# Minibinder design against geranylgeranyl transferase type-2 subunit alpha

The target is geranylgeranyl transferase type-2 subunit alpha from Mesangiospermae.

Target sequence: MHGRPRKPLNPGNGDEDSFQKSTQLRTLQSQLLHNHHNKIYTKEALDLCSKLLEINPEFNTAWNYRKLVVQHHLSSQTNQDFITSILDQELKIVEIALEKNCKSYGSWHHRKWILNKGLSSLDHEFSLLNKFQEADSRNFHAWDYRRFVAALKNVP

Starting binder sequence: GKKERLAKSLLKFARRELAKAKKAGDQTLIDNAEQVISSVKFILKHKGYDDIESYAESVGLDFALHQ

Folding the sequences together gives this model.
């Protein structure tokens, strides 16, 4: 009984799949950390990062890896349309993560980080907020984010 | 309550990790710790304790990855 809240100890009751998935998750998390430290921004590395955030959107190392990828592209790009498309892709990934967990601190924080670049349209944000607040009017993350977006609109 | 104490304990943990990360010059861990501090302050301000155990577990596992 006392070992049940932690991880499965015995295979053969579905526990082997859980143990293997837990081991695979740790291997993938270690691979993400390696990619982060070595600045590996390949499509495979980004796909891994996206999968990890779908599993656990509070994995801040993964969000910080994405920030490095965005900064890399911003520092190397002069085309405004391409920069906008990169940031729009980040906003879409955040929106997908929020659809799965609308109370994720990491997801809402990353969305604020993108908007603080000042390069994204705010037109969609109130429609997005209305969607989340209609689904759960007590979601204080969404109310806090609404204040954040309103403040951005008022900056000269 | 127990959830408020956990939030305060997590805040203390994140502040200790921040100090360690600054001493080591590890910007990744600095960023992680500062985000946790911000999130826990938000939790305390809004008394948003419903998910604190799950959040604390995720934070602990994330920092453990860097050991």
């Amino acid at each position: 009984m006392h070992g049940r809240p932690r991880k499965p100890l015995n295979p053969g009751n579905g526990d082997e799949d859980s143990f293997q998935k837990s081991t695979q998750l740790r291997t993938l998390q270690s691979q993400l950390l390696h990619n982060h430290h070595n600045k590996i921004y390949t499509k495979e590395a980004l796909d891994l990062c996206s999968k990890l955030l779908e599993i656990n959107p509070e994995f801040n190392t993964a969000w910080n890896y994405r920030k490095l990828v965005v900064q890399h592209h911003l520092s190397s790009q002069t085309n405004q349309d391409f920069i906008t498309s990169i940031l729009d892709q980040e906003l879409k990934i955040v929106e997908i993560a929020l659809e799965k967990n609308c109370k994720s601190y990491g997801s809402w924080h990353h969305r604020k980080w993108i908007l603080n670049k000042g390069l994204s349209s705010l037109d969609h944000e109130f429609s997005l907020l209305n969607k989340f607040q209609e689904a759960d009017s007590r979601n204080f993350h969404a109310w806090d984010y609404r204040r954040f977006v309103a403040a951005l609109k008022n900056v000269p | 309550g127990k959830k408020e104490r956990l939030a305060k304990s997590l805040l203390k943990f994140a502040r200790r990790e921040l100090a360690k990360a600054k001493k080591a010059g590890d910007q990744t861990l600095i960023d992680n710790a500062e985000q946790v501090i911000s999130s826990v302050k938000f939790i305390l301000k809004h008394k948003g304790y419903d998910d604190i155990e799950s959040y604390a577990e995720s934070v602990g596992l994330d920092f453990a990855l860097h050991q």

Every structure and outcome described here is a computed prediction, and none has been measured.

## Design 1: D62->E

Q: A variant should be at least as good as its parent, the best design so far. Does D62->E clear that bar?

A: No, it is predicted to fall far short of the starting binder. D62, on binder helix 3, rests against target F59 and hydrogen-bonds to the backbone of N60 and T61 and to the T61 side chain. Glutamate keeps the charge but adds a carbon, and the variant has no reliable placement on the target. The shorter reach probably suits this site better.

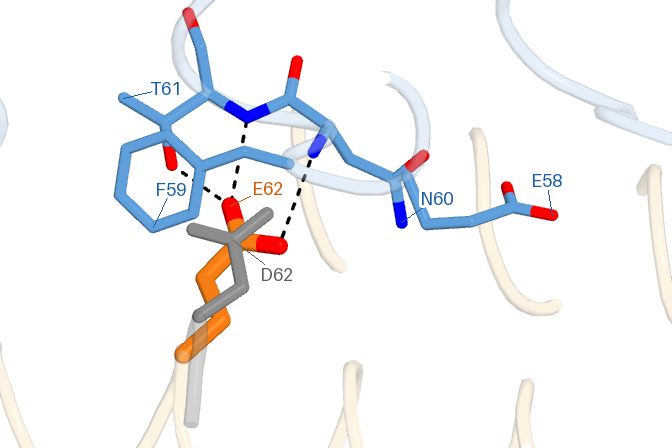
D62->E, with the old side chain in gray, the new one in orange and target E58, F59, N60 and T61 in blue. Each close-up shows one of several predicted models, with close polar atoms joined by dashes; the description keeps to bonds found in a majority of the models.

## Design 2: N32->L/G48->M

Q: Does N32->L/G48->M improve recognition of the target?

A: No, predicted recognition worsens. N32, on binder helix 2, lies against target N60 and hydrogen-bonds to T61 and N64. A leucine side chain cannot form those bonds and finds no lasting contact. The binder docks differently, with its loop residue M48 against target K67, L68, Q71 and W113. Losing a polar anchor may explain the shift, but neither mutation is tested alone.

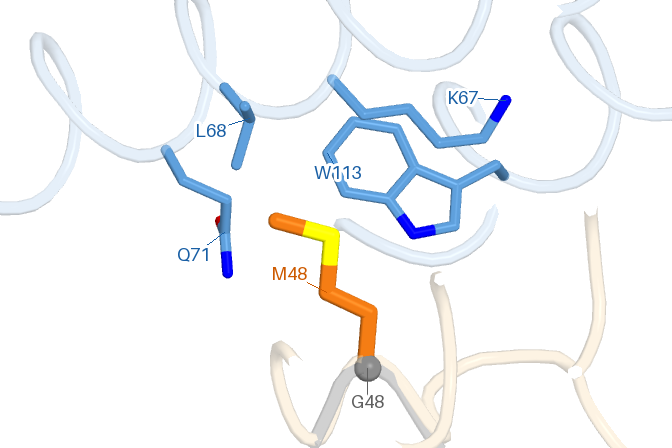
G48->M near target K67, L68, Q71 and W113, with the parent overlaid on the new pose.

## Design 3: I43->E/Y55->Q

Q: How does I43->E/Y55->Q rate as a change to binding?

A: Very harmful, according to the prediction. Binder I43 on helix 2 and Y55 on helix 3 both lean on target Y105, and Y55 also meets target E58. With the replacements, no dependable complex emerges. Small or charged polar groups are plausibly poor partners for the Y105 ring, though either mutation could be responsible.

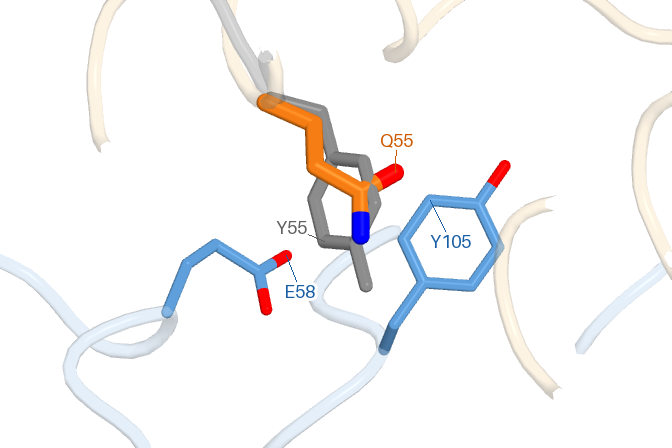
Y55->Q beside target E58 and Y105, with the variant overlaid on the parent's pose.

## Design 4: Q35->R

Q: Is Q35->R harmful or helpful to the complex?

A: Harmful, by a large predicted margin. Q35, on binder helix 2, hydrogen-bonds to target N60 and fits against N60 and H109. With arginine, the binder's position becomes uncertain. The site may lack room for a longer side chain, or a way to offset a partly buried charge.

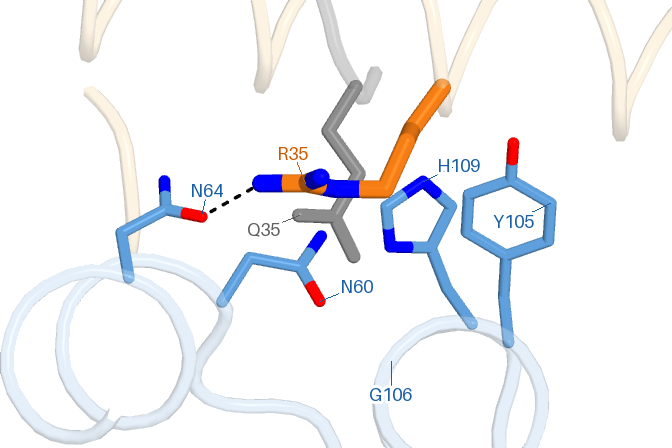
Q35->R among target N60, N64, Y105, G106 and H109.

## Design 5: Q35->F/I43->T

Q: Could Q35->F/I43->T cost the binder some of its grip?

A: Yes, the predicted grip loosens greatly. On helix 2, a rigid ring replaces the glutamine facing target N60 and H109, while threonine offers target Y105 less nonpolar surface than isoleucine. No convincing arrangement results. Crowding at 35 and thinner packing at 43 are both possible causes.

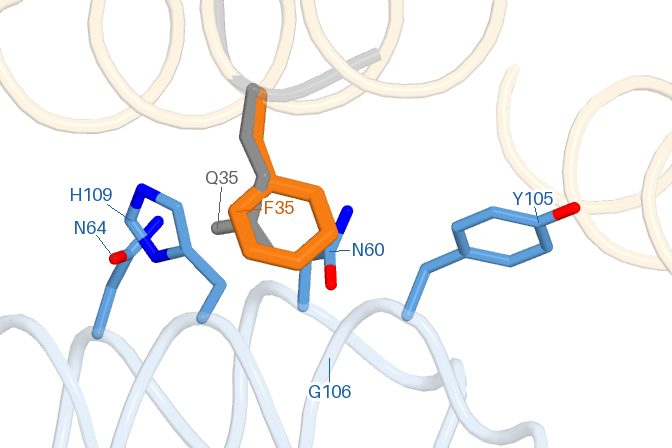
Q35->F near target N60, Y105 and H109, with the variant overlaid on the parent's pose.

## Design 6: G48->D

Q: Is the G48->D variant at least as good as the parent?

A: Yes, and it is predicted to surpass it. G48, in the binder loop between helices 2 and 3, only grazes target Y105 and F140. Aspartate reaches target K103 and forms a salt bridge. This charge pairing probably explains the gain, which comes even though binder Q35 loses its hydrogen bond to target N60. G48->D is carried forward in the new parent.

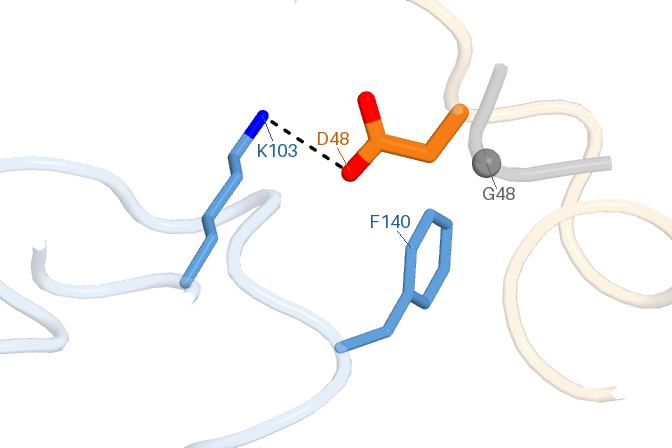
G48->D beside target K103 and F140.

## Design 7: Y55->L/E57->P

Q: Does Y55->L/E57->P give better recognition of the target?

A: No, modelled recognition is far worse. Binder Y55 lies against target E58, whereas binder E57 has no steady partner on the target. The variant cannot be placed with confidence. Proline lacks the backbone hydrogen that a helix relies on and may distort helix 3, but losing the tyrosine ring could also matter.

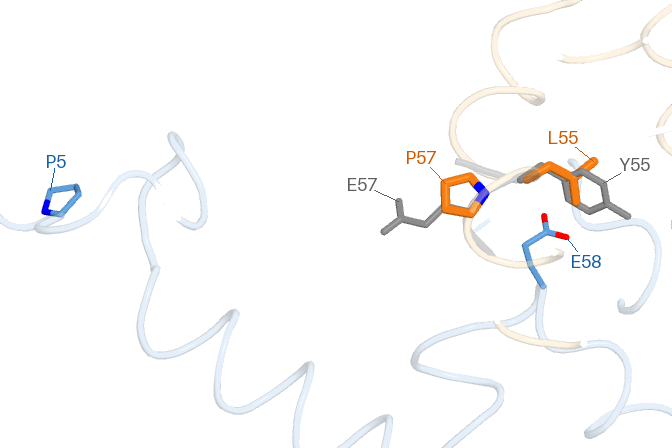
Y55->L/E57->P with target P5 and E58.

## Design 8: D50->W

Q: How should D50->W be rated for its effect on binding?

A: It is expected to be very harmful. In the parent, binder loop residue D50 forms a salt bridge with target K103, as D48 does. Tryptophan trades that charge for a bulky ring, and no trustworthy docking remains. This suggests that the lysine is best met by a small acidic cluster.

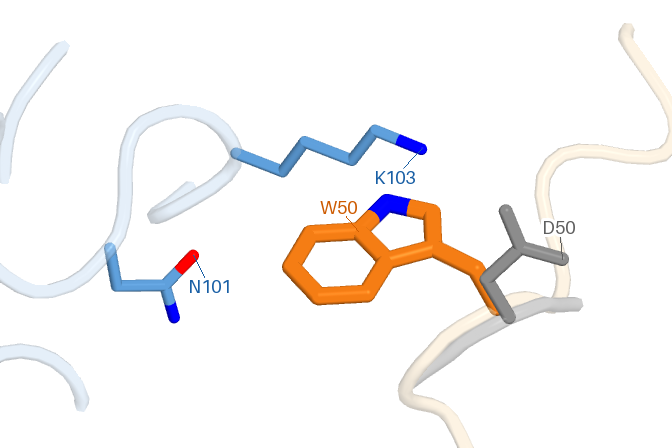
D50->W near target N101 and K103, with the variant overlaid on the parent's pose.

## Design 9: F42->Q/D62->E

Q: Does F42->Q/D62->E help or harm the complex?

A: It harms the modelled complex. F42, on binder helix 2, nestles against target F140, H141 and D144, while glutamine keeps only F140. Binder E62 preserves the hydrogen bonds to target N60 and T61, and binder D48 gains contact with target F140. Reduced aromatic packing is a likely cost, but D62->E is unfavorable alone in design 1 and may share the blame.

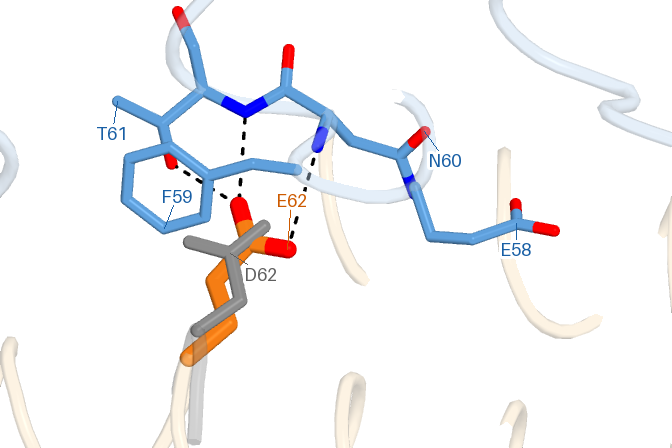
D62->E beside target E58, F59, N60 and T61.

## Design 10: F13->G

Q: Might F13->G weaken the binder's hold?

A: Yes, the computed hold is much weaker. Position 13, on binder helix 1, makes no sustained target contact before or after, yet binder D62 loses its packing against target F59. The effect is probably indirect, since glycine makes helices more flexible and removes a ring that may support the binder's fold.

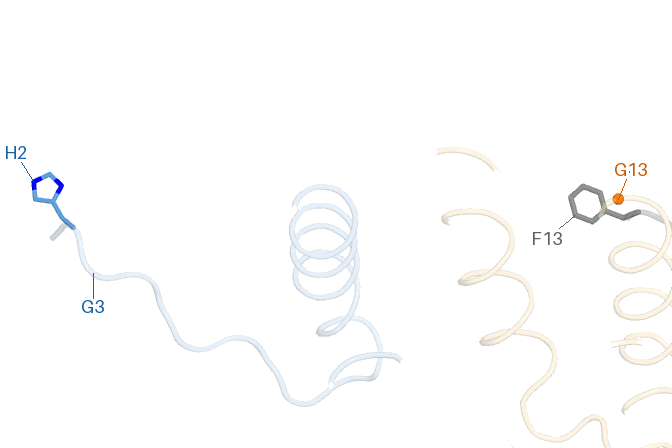
F13->G with target H2 and G3.

## Design 11: L65->K

Q: Does the L65->K variant meet the standard set by the parent?

A: No, the prediction puts it far below. L65, near the end of binder helix 3, sits against target Q29, L33 and F59. Lysine brings a charge to this largely nonpolar patch, and the binder finds no well-defined position. The cost of stripping water from that charge is a plausible reason.

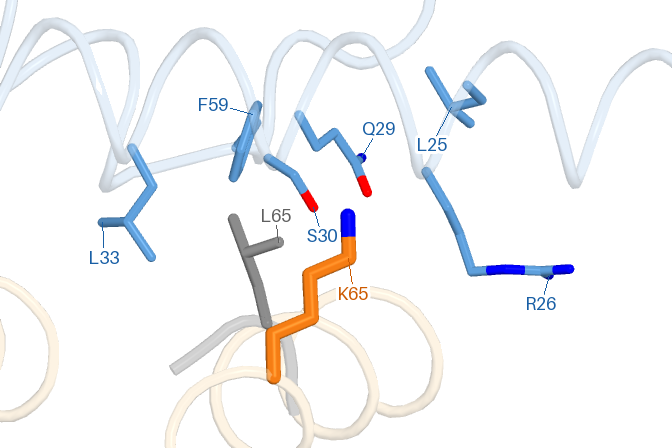
L65->K near target Q29, L33 and F59, with the variant overlaid on the parent's pose.

## Design 12: F13->A/Y55->M

Q: Is the target better recognized with F13->A/Y55->M?

A: No, predicted recognition drops sharply. Binder A13, like F13, has no regular target contact, and M55 merely brushes target E58 where tyrosine rests against it. Binder N32 gains a hydrogen bond to the target T61 backbone, while binder Q35 loses its bond to target N64. Weaker support within the fold, poorer packing at 55, or both could account for the drop.

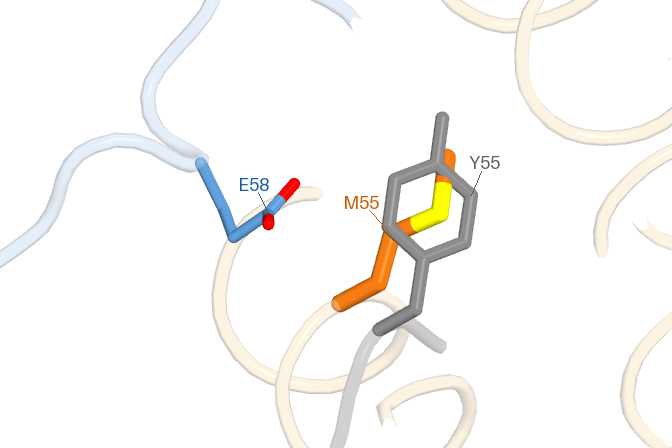
Y55->M beside target E58.

## Design 13: L61->F/L65->G

Q: What rating does L61->F/L65->G earn as a change to binding?

A: Strongly harmful, as modelled. Glycine removes the binder side chain that covers target Q29, L33 and F59, and may loosen the end of helix 3. Binder L61, on the same helix, has no persistent target contact, so a ring there might instead disturb internal packing. The variant has no reliable placement, and the two effects cannot be separated.

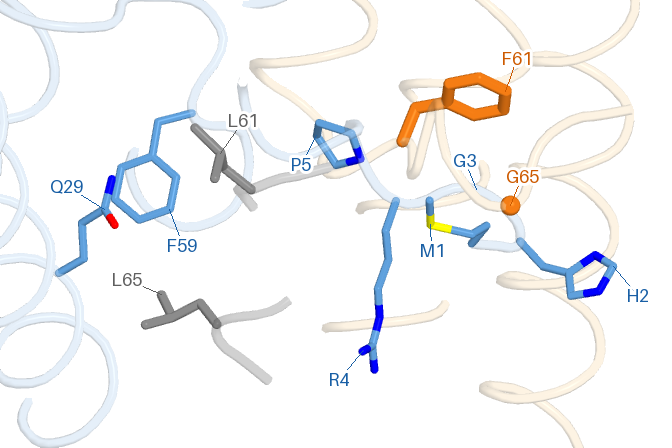
L61->F/L65->G near target M1 to P5, Q29 and F59, with the variant overlaid on the parent's pose.

## Design 14: L65->Y

Q: Is L65->Y a help or a hindrance to the complex?

A: A large hindrance, in the prediction. Binder Y65 still meets target Q29 and L33, adds contact with R26 and hydrogen-bonds to Q29, but no longer touches F59. These contacts do not readily explain so large a loss. The big, polar-tipped ring may simply fit the patch poorly.

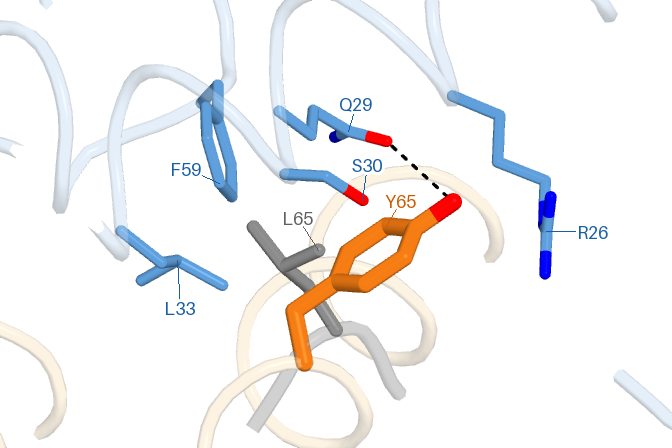
L65->Y among target R26, Q29, S30, L33 and F59.

## Design 15: Q35->L/L65->V

Q: Could Q35->L/L65->V loosen the binder's grip?

A: No, the predicted grip tightens. Binder L35 gives up glutamine's hydrogen bond to target N64 but extends its packing from N60 to Y105 and H109. Binder V65 stays against target Q29 and L33 while releasing F59. A medium-sized nonpolar residue at 35 plausibly suits the neighboring rings, although neither mutation can be credited alone. Both join G48->D in the new parent.

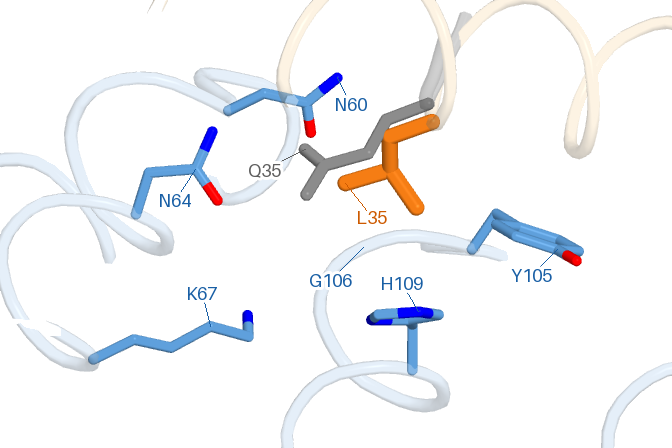
Q35->L among target N60, N64, K67, Y105, G106 and H109.

## Design 16: Q27->E

Q: Does the Q27->E variant measure up to the parent?

A: Yes, it is predicted to roughly match it. Neither glutamine nor glutamate at this position on binder helix 2 engages the target consistently, so the added charge probably faces water. The mutation is not carried forward.

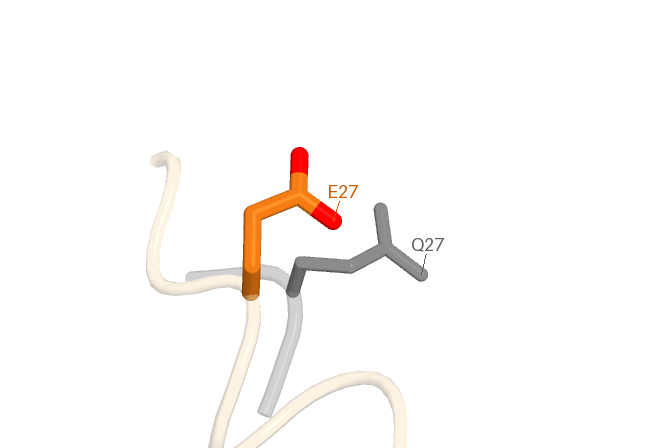
Q27->E, with no target residue close enough to be drawn.

## Design 17: D62->S

Q: Does D62->S confer improved recognition of the target?

A: No, computed recognition is much poorer. Serine still touches target F59 but loses aspartate's hydrogen bonds to N60 and T61. Binder N32 also loses its bond to target T61, and new contacts between binder D31 and target N64 do not appear to compensate. Serine is probably too short to sustain this polar network.

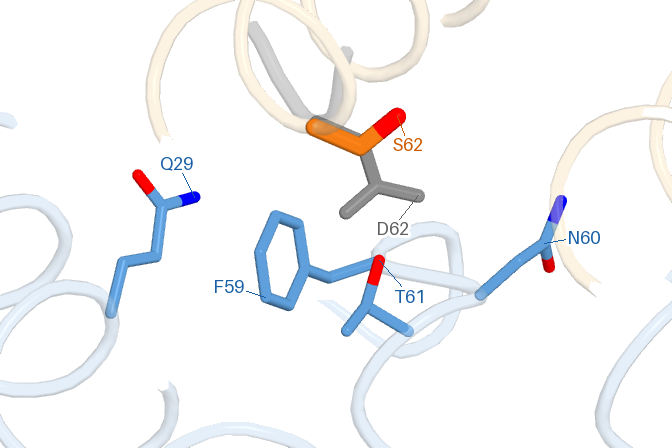
D62->S beside target Q29, F59, N60 and T61.

## Design 18: F42->T/D62->E

Q: How does F42->T/D62->E rate for binding?

A: Very harmful, by prediction. In this parent, binder F42 contacts target Y105, F140, H141 and D144, whereas threonine only skims Y105. Binder E62 again retains the hydrogen bonds to target N60 and T61. The contacts point toward the missing ring, though the longer acid may contribute.

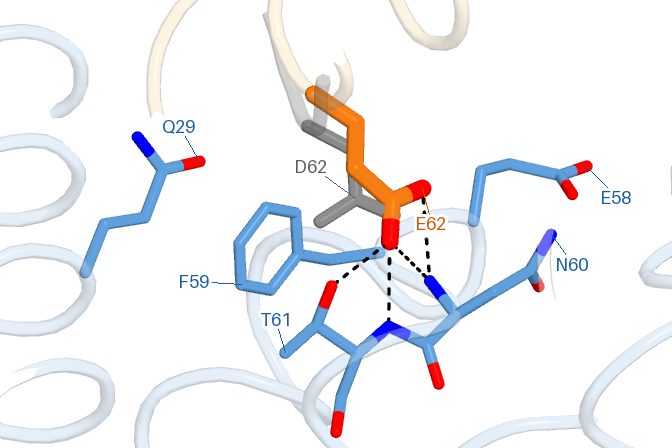
D62->E among target Q29, E58, F59, N60 and T61.

## Design 19: F42->E

Q: Is F42->E helpful or harmful to the complex?

A: Harmful, and the predicted loss is large. Glutamate remains against target Y105 and F140 but loses H141 and D144. It offers little nonpolar surface to the rings and may be repelled by target D144. As a single mutation, it supports the inference that binder F42 matters in its own right.

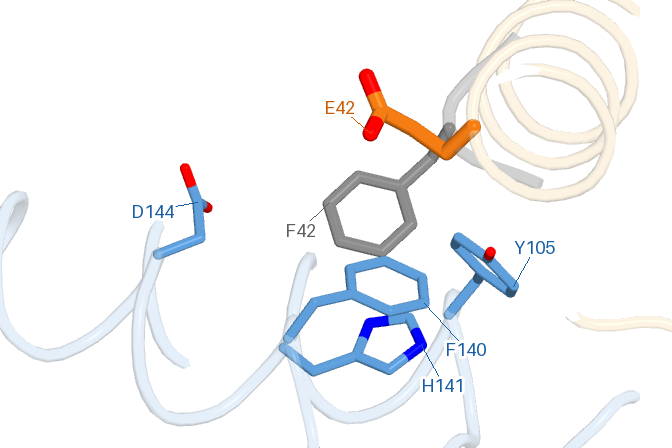
F42->E among target Y105, F140, H141 and D144.

## The overall best design

Design 15 ranks highest. It carries Q35->L/G48->D/L65->V and is predicted to bind far better than the starting binder, with a confidently modelled interface.

Final binder sequence: GKKERLAKSLLKFARRELAKAKKAGDQTLIDNAELVISSVKFILKHKDYDDIESYAESVGLDFAVHQ

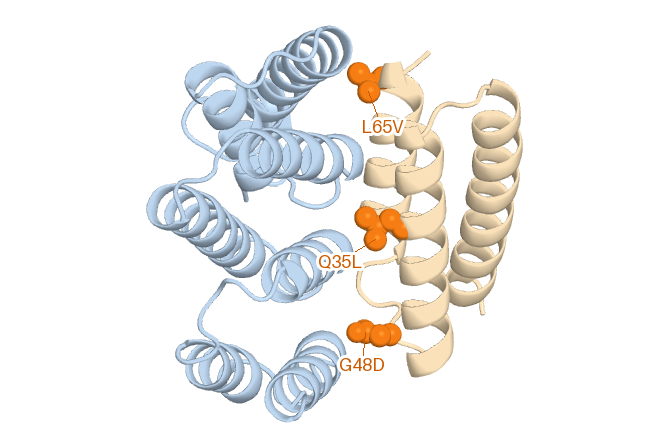
The whole final complex, with the target in pale blue, the binder in pale orange and side chains that differ from the start as orange spheres.

## What this target wants from a binder

On binder helix 2, the predictions favor nonpolar side chains against the target's rings: leucine at 35 beside Y105 and H109, and phenylalanine at 42 against Y105, F140, H141 and D144. Binder S38, S39 and H46 fill out that surface. On helix 3, they favor tyrosine at 55 against target E58, and a compact aliphatic residue, valine or leucine, at 65 against target Q29 and L33.

Among polar contacts, they favor aspartate at binder position 62 for target N60 and T61, and aspartates at loop positions 48 and 50 for target K103. The best design also hydrogen-bonds through binder T28 to target H36, binder N32 to target T61 and N64, binder S58 to target N56, and binder H66 to target T61.

The predictions disfavor arginine at binder position 35, glutamate at 42, tryptophan at 50, glutamate or serine at 62, and lysine or tyrosine at 65. They also favor keeping binder F13, probably for the sake of the fold, and suggest caution about putting glycine or proline into the helices.